# Substitutions in a minibinder against ZapD

The target is cell division protein ZapD from Sutterella: MSTAEHLLYEFPCNEKIRTYLRLEALFQRFDWFCEQTSAIAHQAGISALFDLLDATARSDLRHELIQELERQRQRLIAKNASADPDMAAHLAEIGAAIQAVSDSVGRTTQSVRENQWLQIIRTRQSIAGGTCEFDLPQMHLWMNTAPEIRRRELQSYVSTLEPIRTGTMLLLRIFRANSHCQSLTAVNGTYQFSMNRNQNCALVQIWLPADSTVVPEVSANKYMLWIRFSRPDENHKLHLARTEEIPFRLGLCTPS

The starting design is a 92-residue minibinder: GDDEDDEDDEDEERRRRNRARALELLEQAIEVLRDDDLSDEERVERMVALFRQFPEDVGELERKFFRSFADDDSTFEELIAALERIRAAVAR

Computed backbone of the complex, before any changes:
């Protein structure tokens, strides 16, 4: 989470976490459009919904979420066997997320994916300008419907994905809560960091000053991180910041 | 400006020296990863220390290294194989 003094960049350490970060971004984008009153923003909300449907279409996603949530439940039990009053609430929250995702297994977003109105919009969106009034008058009617009605419809469509949203957000919250931070300096525009191979890194956090002009990129495996810092020129082309010392904070988010 | 041809020759020669140094460091990293007397943790630490010595202007070599470490399930044998592929590609 960025602050007024620092800008946060987050990078996944594996494909599973990459999926979770992508889902978080897509849900945030959908929610932002849904919160607006503009018909154009609500139309963009439909496009964001299609992105969510595509990103959640993978048949093993729910099973993977259940496995990872259970792994985190077991780690919490093992870490904190003493009488922590908050432990029961945390375990109950993870258990409820597991149950909700489990109840959704075998259920698809079929009713939303088979929605004839949404199918028409999706087909027309593949054509530049294809949702214009003269090509899709039904869209024009919908855009002139009350904003509260449009918002309720959008929320109804995304509600089938709520178990996935809750499970994903809970996992990312757990990972971010266990961040091990240190201050470092990159020389010649890169930094290589040795990983503790007995701990699995889920997420890499890079904090830069809010006024920094460099952009980080991270390659990660279980042995090391390779971090690159680049600076955009006036045409937005990135150049490695080779002659600079770049102070930054590195946060390693591990499962507890 | 003046002597642009001489400056281009000096830049090209510097890149050649830097590339040769980077290949030397890569070879040492492979040797470290194969050293049975070192613990796995020591191998990683020494490999990282070698990569931190990379000279500043090695061209595409740095980007090849950057992209080669984007596999979260690599074994040491797979890591060595990846470094050997980079060595072969650069030595061509």
């Amino acid at each position: 989470m960025s602050t007024a003094e620092h800008l946060l960049y987050e990078f996944p350490c594996n494909e599973k976490i990459r999926t979770y970060l992508r889902l978080e971004a897509l849900f945030q984008r959908f929610d932002w459009f849904c919160e607006q009153t503009s018909a154009i923003a609500h139309q963009a909300g439909i496009s964001a919904l299609f992105d969510l449907l595509d990103a959640t279409a993978r048949s093993d996603l729910r099973h993977e979420l259940i496995q990872e949530l259970e792994r985190q439940r077991q780690r919490l039990i093992a870490k904190n066997a003493s009488a922590d009053p908050d432990m029961a609430a945390h375990l109950a929250e993870i258990g409820a997320a597991i149950q909700a995702v489990s109840d959704s297994v075998g259920r698809t977003t079929q009713s939303v994916r088979e929605n004839q109105w949404l199918q028409i919009i999706r087909t027309r969106q593949s054509i530049a300008g294809g949702t214009c009034e003269f090509d899709l008058p039904q869209m024009h009617l919908w855009m002139n419907t009350a904003p509260e009605i449009r918002r309720r419809e959008l929320q109804s469509y995304v509600s089938t994905l709520e178990p996935i949203r809750t499970g994903t957000m809970l996992l990312l919250r757990i990972f971010r809560a266990n961040s091990h931070c240190q201050s470092l300096t990159a020389v010649n525009g890169t930094y290589q960091f040795s990983m503790n191979r007995n701990q699995n890194c889920a997420l890499v956090q890079i904090w830069l000053p809010a006024d920094s002009t460099v952009v980080p990129e991270v390659s990660a495996n279980k042995y090391m991180l390779w971090i690159r810092f680049s600076r955009p020129d006036e045409n937005h082309k990135l150049h490695l910041a080779r002659t600079e010392e770049i102070p930054f904070r590195l946060g390693l988010c591990t499962p507890s | 400006g003046d002597d642009e041809d001489d400056e281009d020759d000096e830049d090209e020669e510097r890149r050649r020296r830097n590339r040769a140094r980077a290949l030397e460091l890569l070879e040492q990293a492979i040797e470290v990863l194969r050293d049975d007397d070192l613990s796995d943790e020591e191998r990683v630490e020494r490999m990282v220390a070698l990569f931190r010595q990379f000279p500043e202007d090695v061209g595409e070599l740095e980007r090849k290294f950057f992209r080669s470490f984007a596999d979260d399930d690599s074994t040491f044998e797979e890591l060595i194989a990846a470094l050997e592929r980079i060595r072969a590609a650069v030595a061509r």

Every structure and outcome here is a computed prediction, with no binding measured.

## The site

The binder lies across a set of target strands and their adjoining loops. Its second helix meets target Q192, S194 and M224, its third covers target S219, W226 and R228, and its fourth reaches target Y223.

All substitutions are in the binder. Each mutant is compared with the parent sequence, meaning the best design so far.

## The rim and the loop after helix 3

Problem: Are D40W, E45Q and D72Q together expected to increase affinity for the target?

Solution: No; a decrease is expected. In the parent sequence, D72 rests against target N14, E45 grazes target S194, and D40 has no lasting partner. The mutant cannot be placed reliably, and these sparse contacts do not explain the loss.

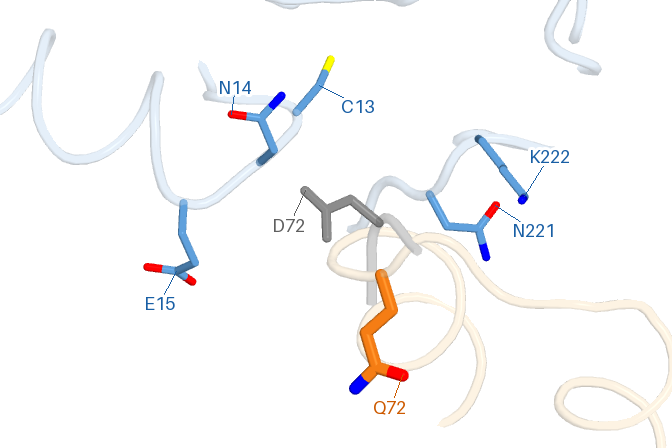
D72Q, overlaid on the parent's pose, with the old side chain gray, the new one orange, and target residues including N14, E15 and K222 blue. Only one of the repeated predictions is pictured each time, with dashes for its possible hydrogen bonds; some don't hold up in repeat predictions, and the text doesn't count them.

Problem: What is the expected binding outcome of A70F?

Solution: Probably diminished binding. Binder A70 sits in a loop, just brushing target S219 and A220. A phenyl ring may be too bulky so close to the strand, though the mutant's position is too uncertain to show a clash.

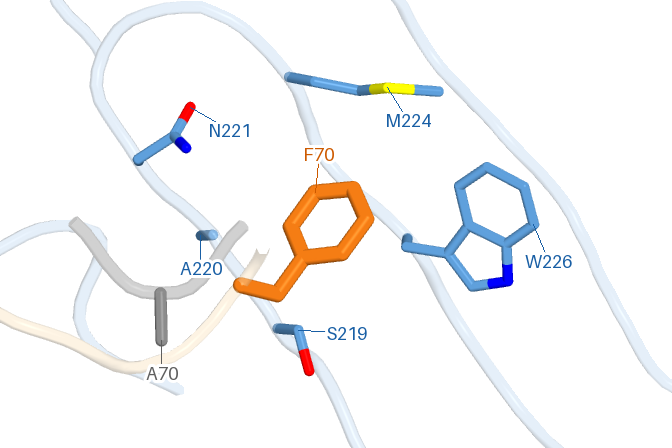
A70F beside target S219, A220 and N221.

## The central strands and their edges

Problem: What's the predicted binding verdict on F66Y with S74W?

Solution: Unfavorable: weaker binding is predicted. Binder F66, on helix 3, lies against target E217, V218, S219, W226 and R228, while loop residue S74 skims target K222 and Y223. Both replacements add bulk, but no dependable complex emerges, and neither can be blamed alone.

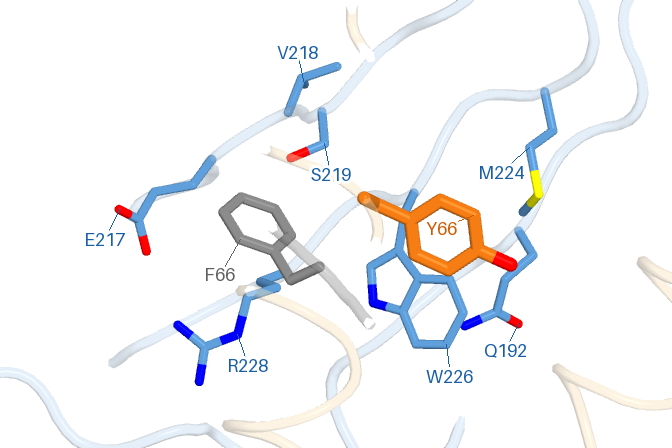
F66Y, overlaid on the parent's pose, among target E217, S219, W226 and R228.

Problem: Is complex formation predicted to be favored or disfavored by R52K with F66M?

Solution: Disfavored, by prediction. Binder R52, on helix 2, hydrogen-bonds to target Y191 and the backbone of target Q192. Lysine keeps the charge without arginine's broad hydrogen-bonding group, and methionine replaces a flat ring with a flexible chain. Either could matter, but the new contacts are unresolved.

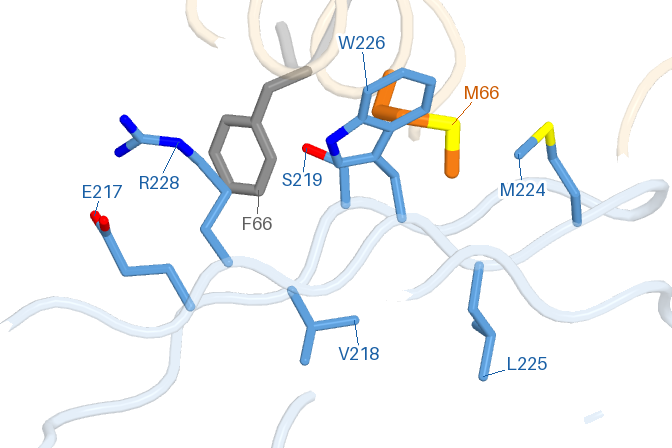
F66M, overlaid on the parent's pose, near target S219, W226 and R228.

Problem: Would E41D likely compromise the binder's hold on the target?

Solution: Unlikely; the predicted hold stays about the same. Binder E41, on helix 2, only just reaches target R197, so shortening it while keeping the charge may cost little. The mutant's placement is uncertain, and the substitution is not kept.

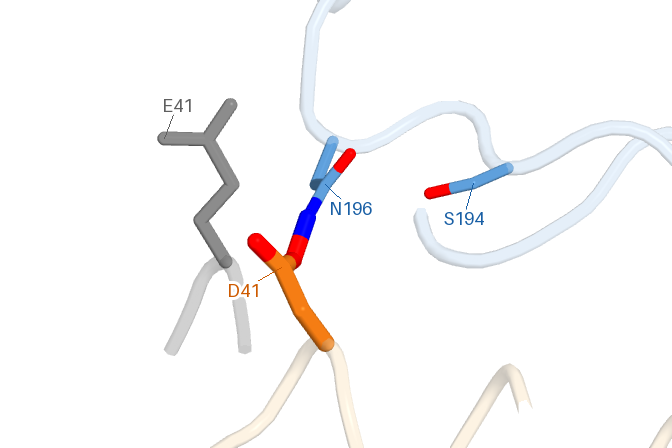
E41D near target S194 and N196.

Problem: Are D57E, F66V and L79F together expected to increase affinity?

Solution: No; a decrease is expected. In the parent sequence, loop residue D57 forms a salt bridge with target R242, and L79 on helix 4 lightly meets target Y223. Valine probably cannot cover the surface that binder F66 does. Without a reliable structure, the longer acid and the added ring remain suspects too.

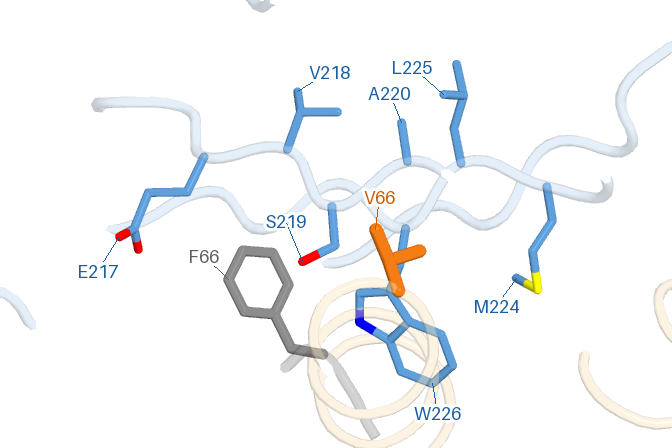
F66V, overlaid on the parent's pose, near target E217, S219 and W226.

## Helix 2 and the flanking loops

Problem: What is the expected binding outcome of D72M?

Solution: Probably unchanged binding, as computed. The binder's aspartate against target N14 becomes a longer, uncharged side chain whose contacts cannot be assigned. The acid seems dispensable here, but the starting design remains the parent sequence.

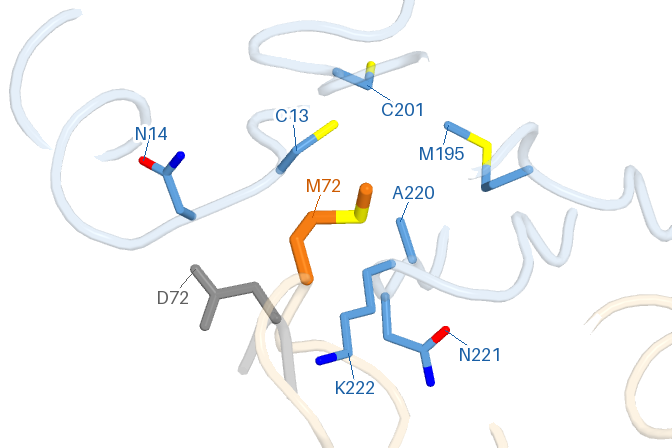
D72M with target C13, N14, N221 and K222.

Problem: What's the predicted binding verdict on M47K, F51M and D72H together?

Solution: Unfavorable: weaker binding is expected. On binder helix 2, M47 leans on target M224, and F51 on target Q192, M224 and W226. Adding a charge and removing a ring plausibly suits this largely nonpolar patch poorly. The mutant has no trustworthy placement, however, and the effect of D72H near target N14 cannot be separated.

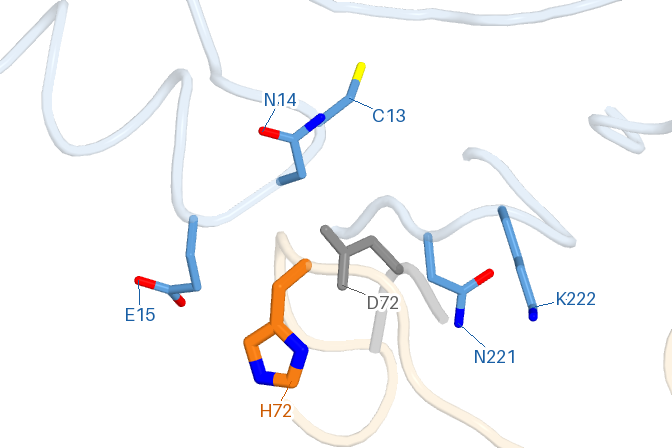
D72H with target N14, E15 and K222.

Problem: Is complex formation predicted to be favored or disfavored by D40E, F51L and S74I together?

Solution: Favored, by prediction, and this mutant becomes the parent sequence. Binder I74 settles against target N221 and Y223, where serine made only glancing contact. Binder L51 keeps target M224 and W226 but loses target Q192, and binder E40 just reaches target N196 and Y223. Elsewhere, binder E62 gains contact with target L240, while binder D57 loses its salt bridge to target R242. Isoleucine's added nonpolar surface is a plausible source of the gain, though no mutant isolates it.

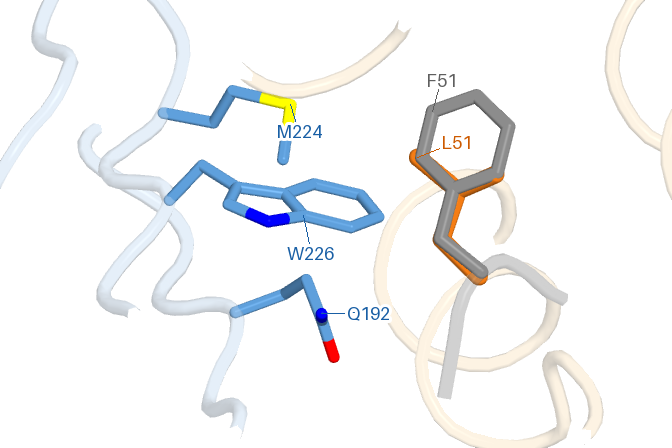
F51L against target Q192, M224 and W226.

## Helices 2 and 3 across the strands

Problem: Would E42Y, E62Q and F69L together likely compromise the binder's hold?

Solution: Yes, a looser hold is predicted. Binder E62 forms a salt bridge with target R228, hydrogen-bonds to target W226, and touches target T190 and L240. Neutral Q62 merely rests on that tryptophan. Binder L69 keeps a backbone hydrogen bond to target N221 but loses the ring's packing against target M224 and W226. Binder Y42 gives up a faint contact with target N196. The losses on helix 3 probably outweigh a new backbone hydrogen bond between binder I74 and target K222.

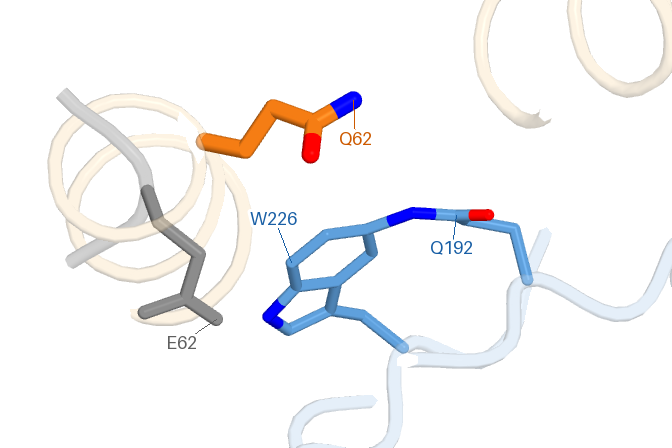
E62Q near target Q192 and W226, with the parent overlaid on the mutant's pose.

Problem: Are E41Y, R52L and F66I together expected to increase affinity?

Solution: No; a decrease is expected. In this parent sequence, E41 contacts target N196 and pairs with the charge of target R197, while R52 hydrogen-bonds to the backbone of target Q192. Tyrosine lacks the charge, leucine's side chain cannot hydrogen-bond, and isoleucine lacks the broad face of binder F66. All could contribute, though the mutant's arrangement is unresolved.

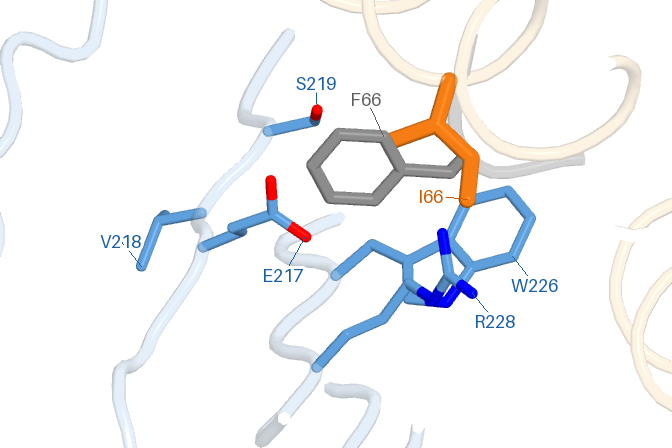
F66I among target E217, V218, S219, W226 and R228.

## The loops and the aromatic center

Problem: What is the expected binding outcome of D72M in the current parent sequence?

Solution: Probably improved binding, as computed, and the substitution is carried forward. Here binder D72 touches target N14 and hydrogen-bonds to the backbone of target E15, but also sits near that residue's negative charge. Methionine only brushes target A220, N221 and K222. Meanwhile, binder E45 gains hydrogen bonds to target S194 and N196, and binder M47 regains target M224. Relief of charge repulsion may explain the gain. That would also fit the neutral result in the starting design, which shows no such close pairing of acids.

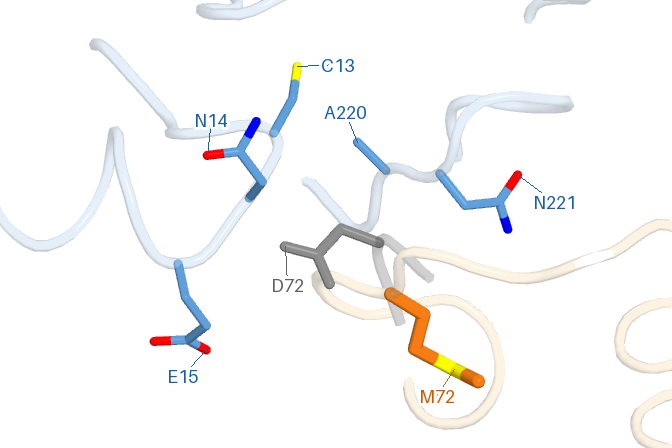
D72M with target N14, E15, A220 and N221.

Problem: What's the predicted binding verdict on F66Y alone?

Solution: Unfavorable: weaker binding is predicted, so phenylalanine stays. Tyrosine retains the same target partners, and binder A70 even gains a backbone hydrogen bond to target S219. The contacts therefore do not explain the result. One possibility is that partly burying the hydroxyl costs more than it returns.

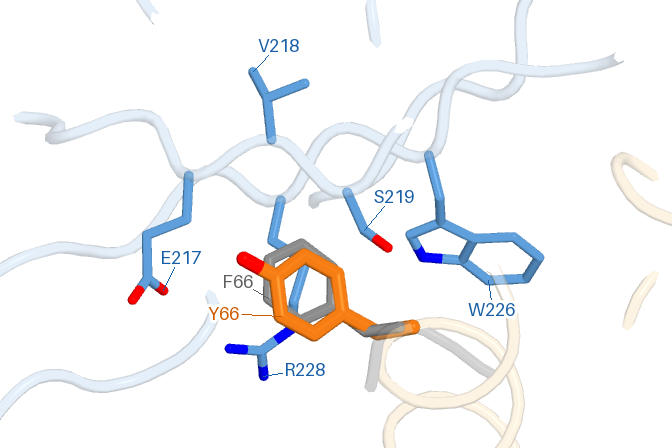
F66Y among target E217, V218, S219, W226 and R228.

Problem: Is complex formation predicted to be favored or disfavored by L51F with E56A?

Solution: Strongly favored, by prediction, and both substitutions are kept. The restored binder F51 reaches target Q192 as well as M224 and W226. Binder A56 keeps the loop's contact with target N188 and adds target R242. Binder R52 gains a hydrogen bond and packing with target Y191, while binder E62 loses packing against target W226. The ring may fill the central patch better, and alanine may let the loop sit closer, but their shares cannot be separated.

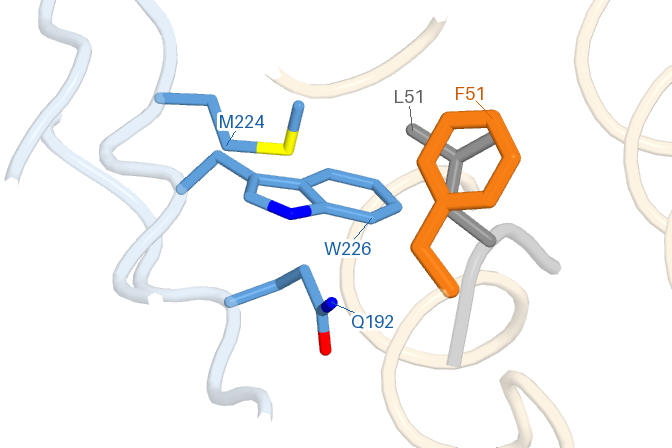
L51F against target Q192, M224 and W226.

## What the target wants from a binder

The best design overall carries D40E, E56A, D72M and S74I, and is predicted to bind far better than the start: GDDEDDEDDEDEERRRRNRARALELLEQAIEVLRDDDLSEEERVERMVALFRQFPADVGELERKFFRSFADMDITFEELIAALERIRAAVAR

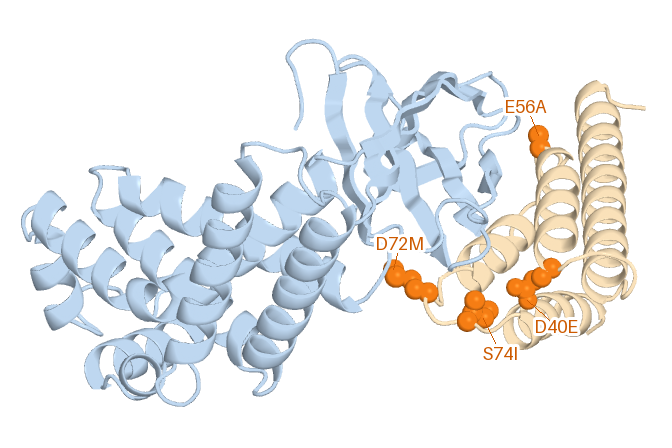
The whole final complex, with the target pale blue, the binder pale orange, and side chains that differ from the start as orange spheres.

The predictions favor phenylalanines at binder positions 51, 66 and 69, gathered around target W226. The case is clearest at 66, where every mutant that replaces it fares worse, including tyrosine alone. Leucine at 51 appears in an improved mutant, but the best design has the ring. Nonpolar binder V44, M47 and V48 extend this surface over target Y223 and M224.

Around that center, the favored design has matched polar partners: binder E62 with target R228 and W226, binder R52 with target Y191, binder E45 with target S194 and N196, and binder D57 once more with target R242.

In the binder's loops, the predictions favor a small A56 and a nonpolar I74, each tested only alongside other substitutions. They also favor an uncharged M72, which in the final complex rests on target P12, C13 and N14.

The predictions argue against a bulky ring at binder position 70 and, more tentatively, against a charge at 47, neutralizing E62, or leaving an acid beside target E15.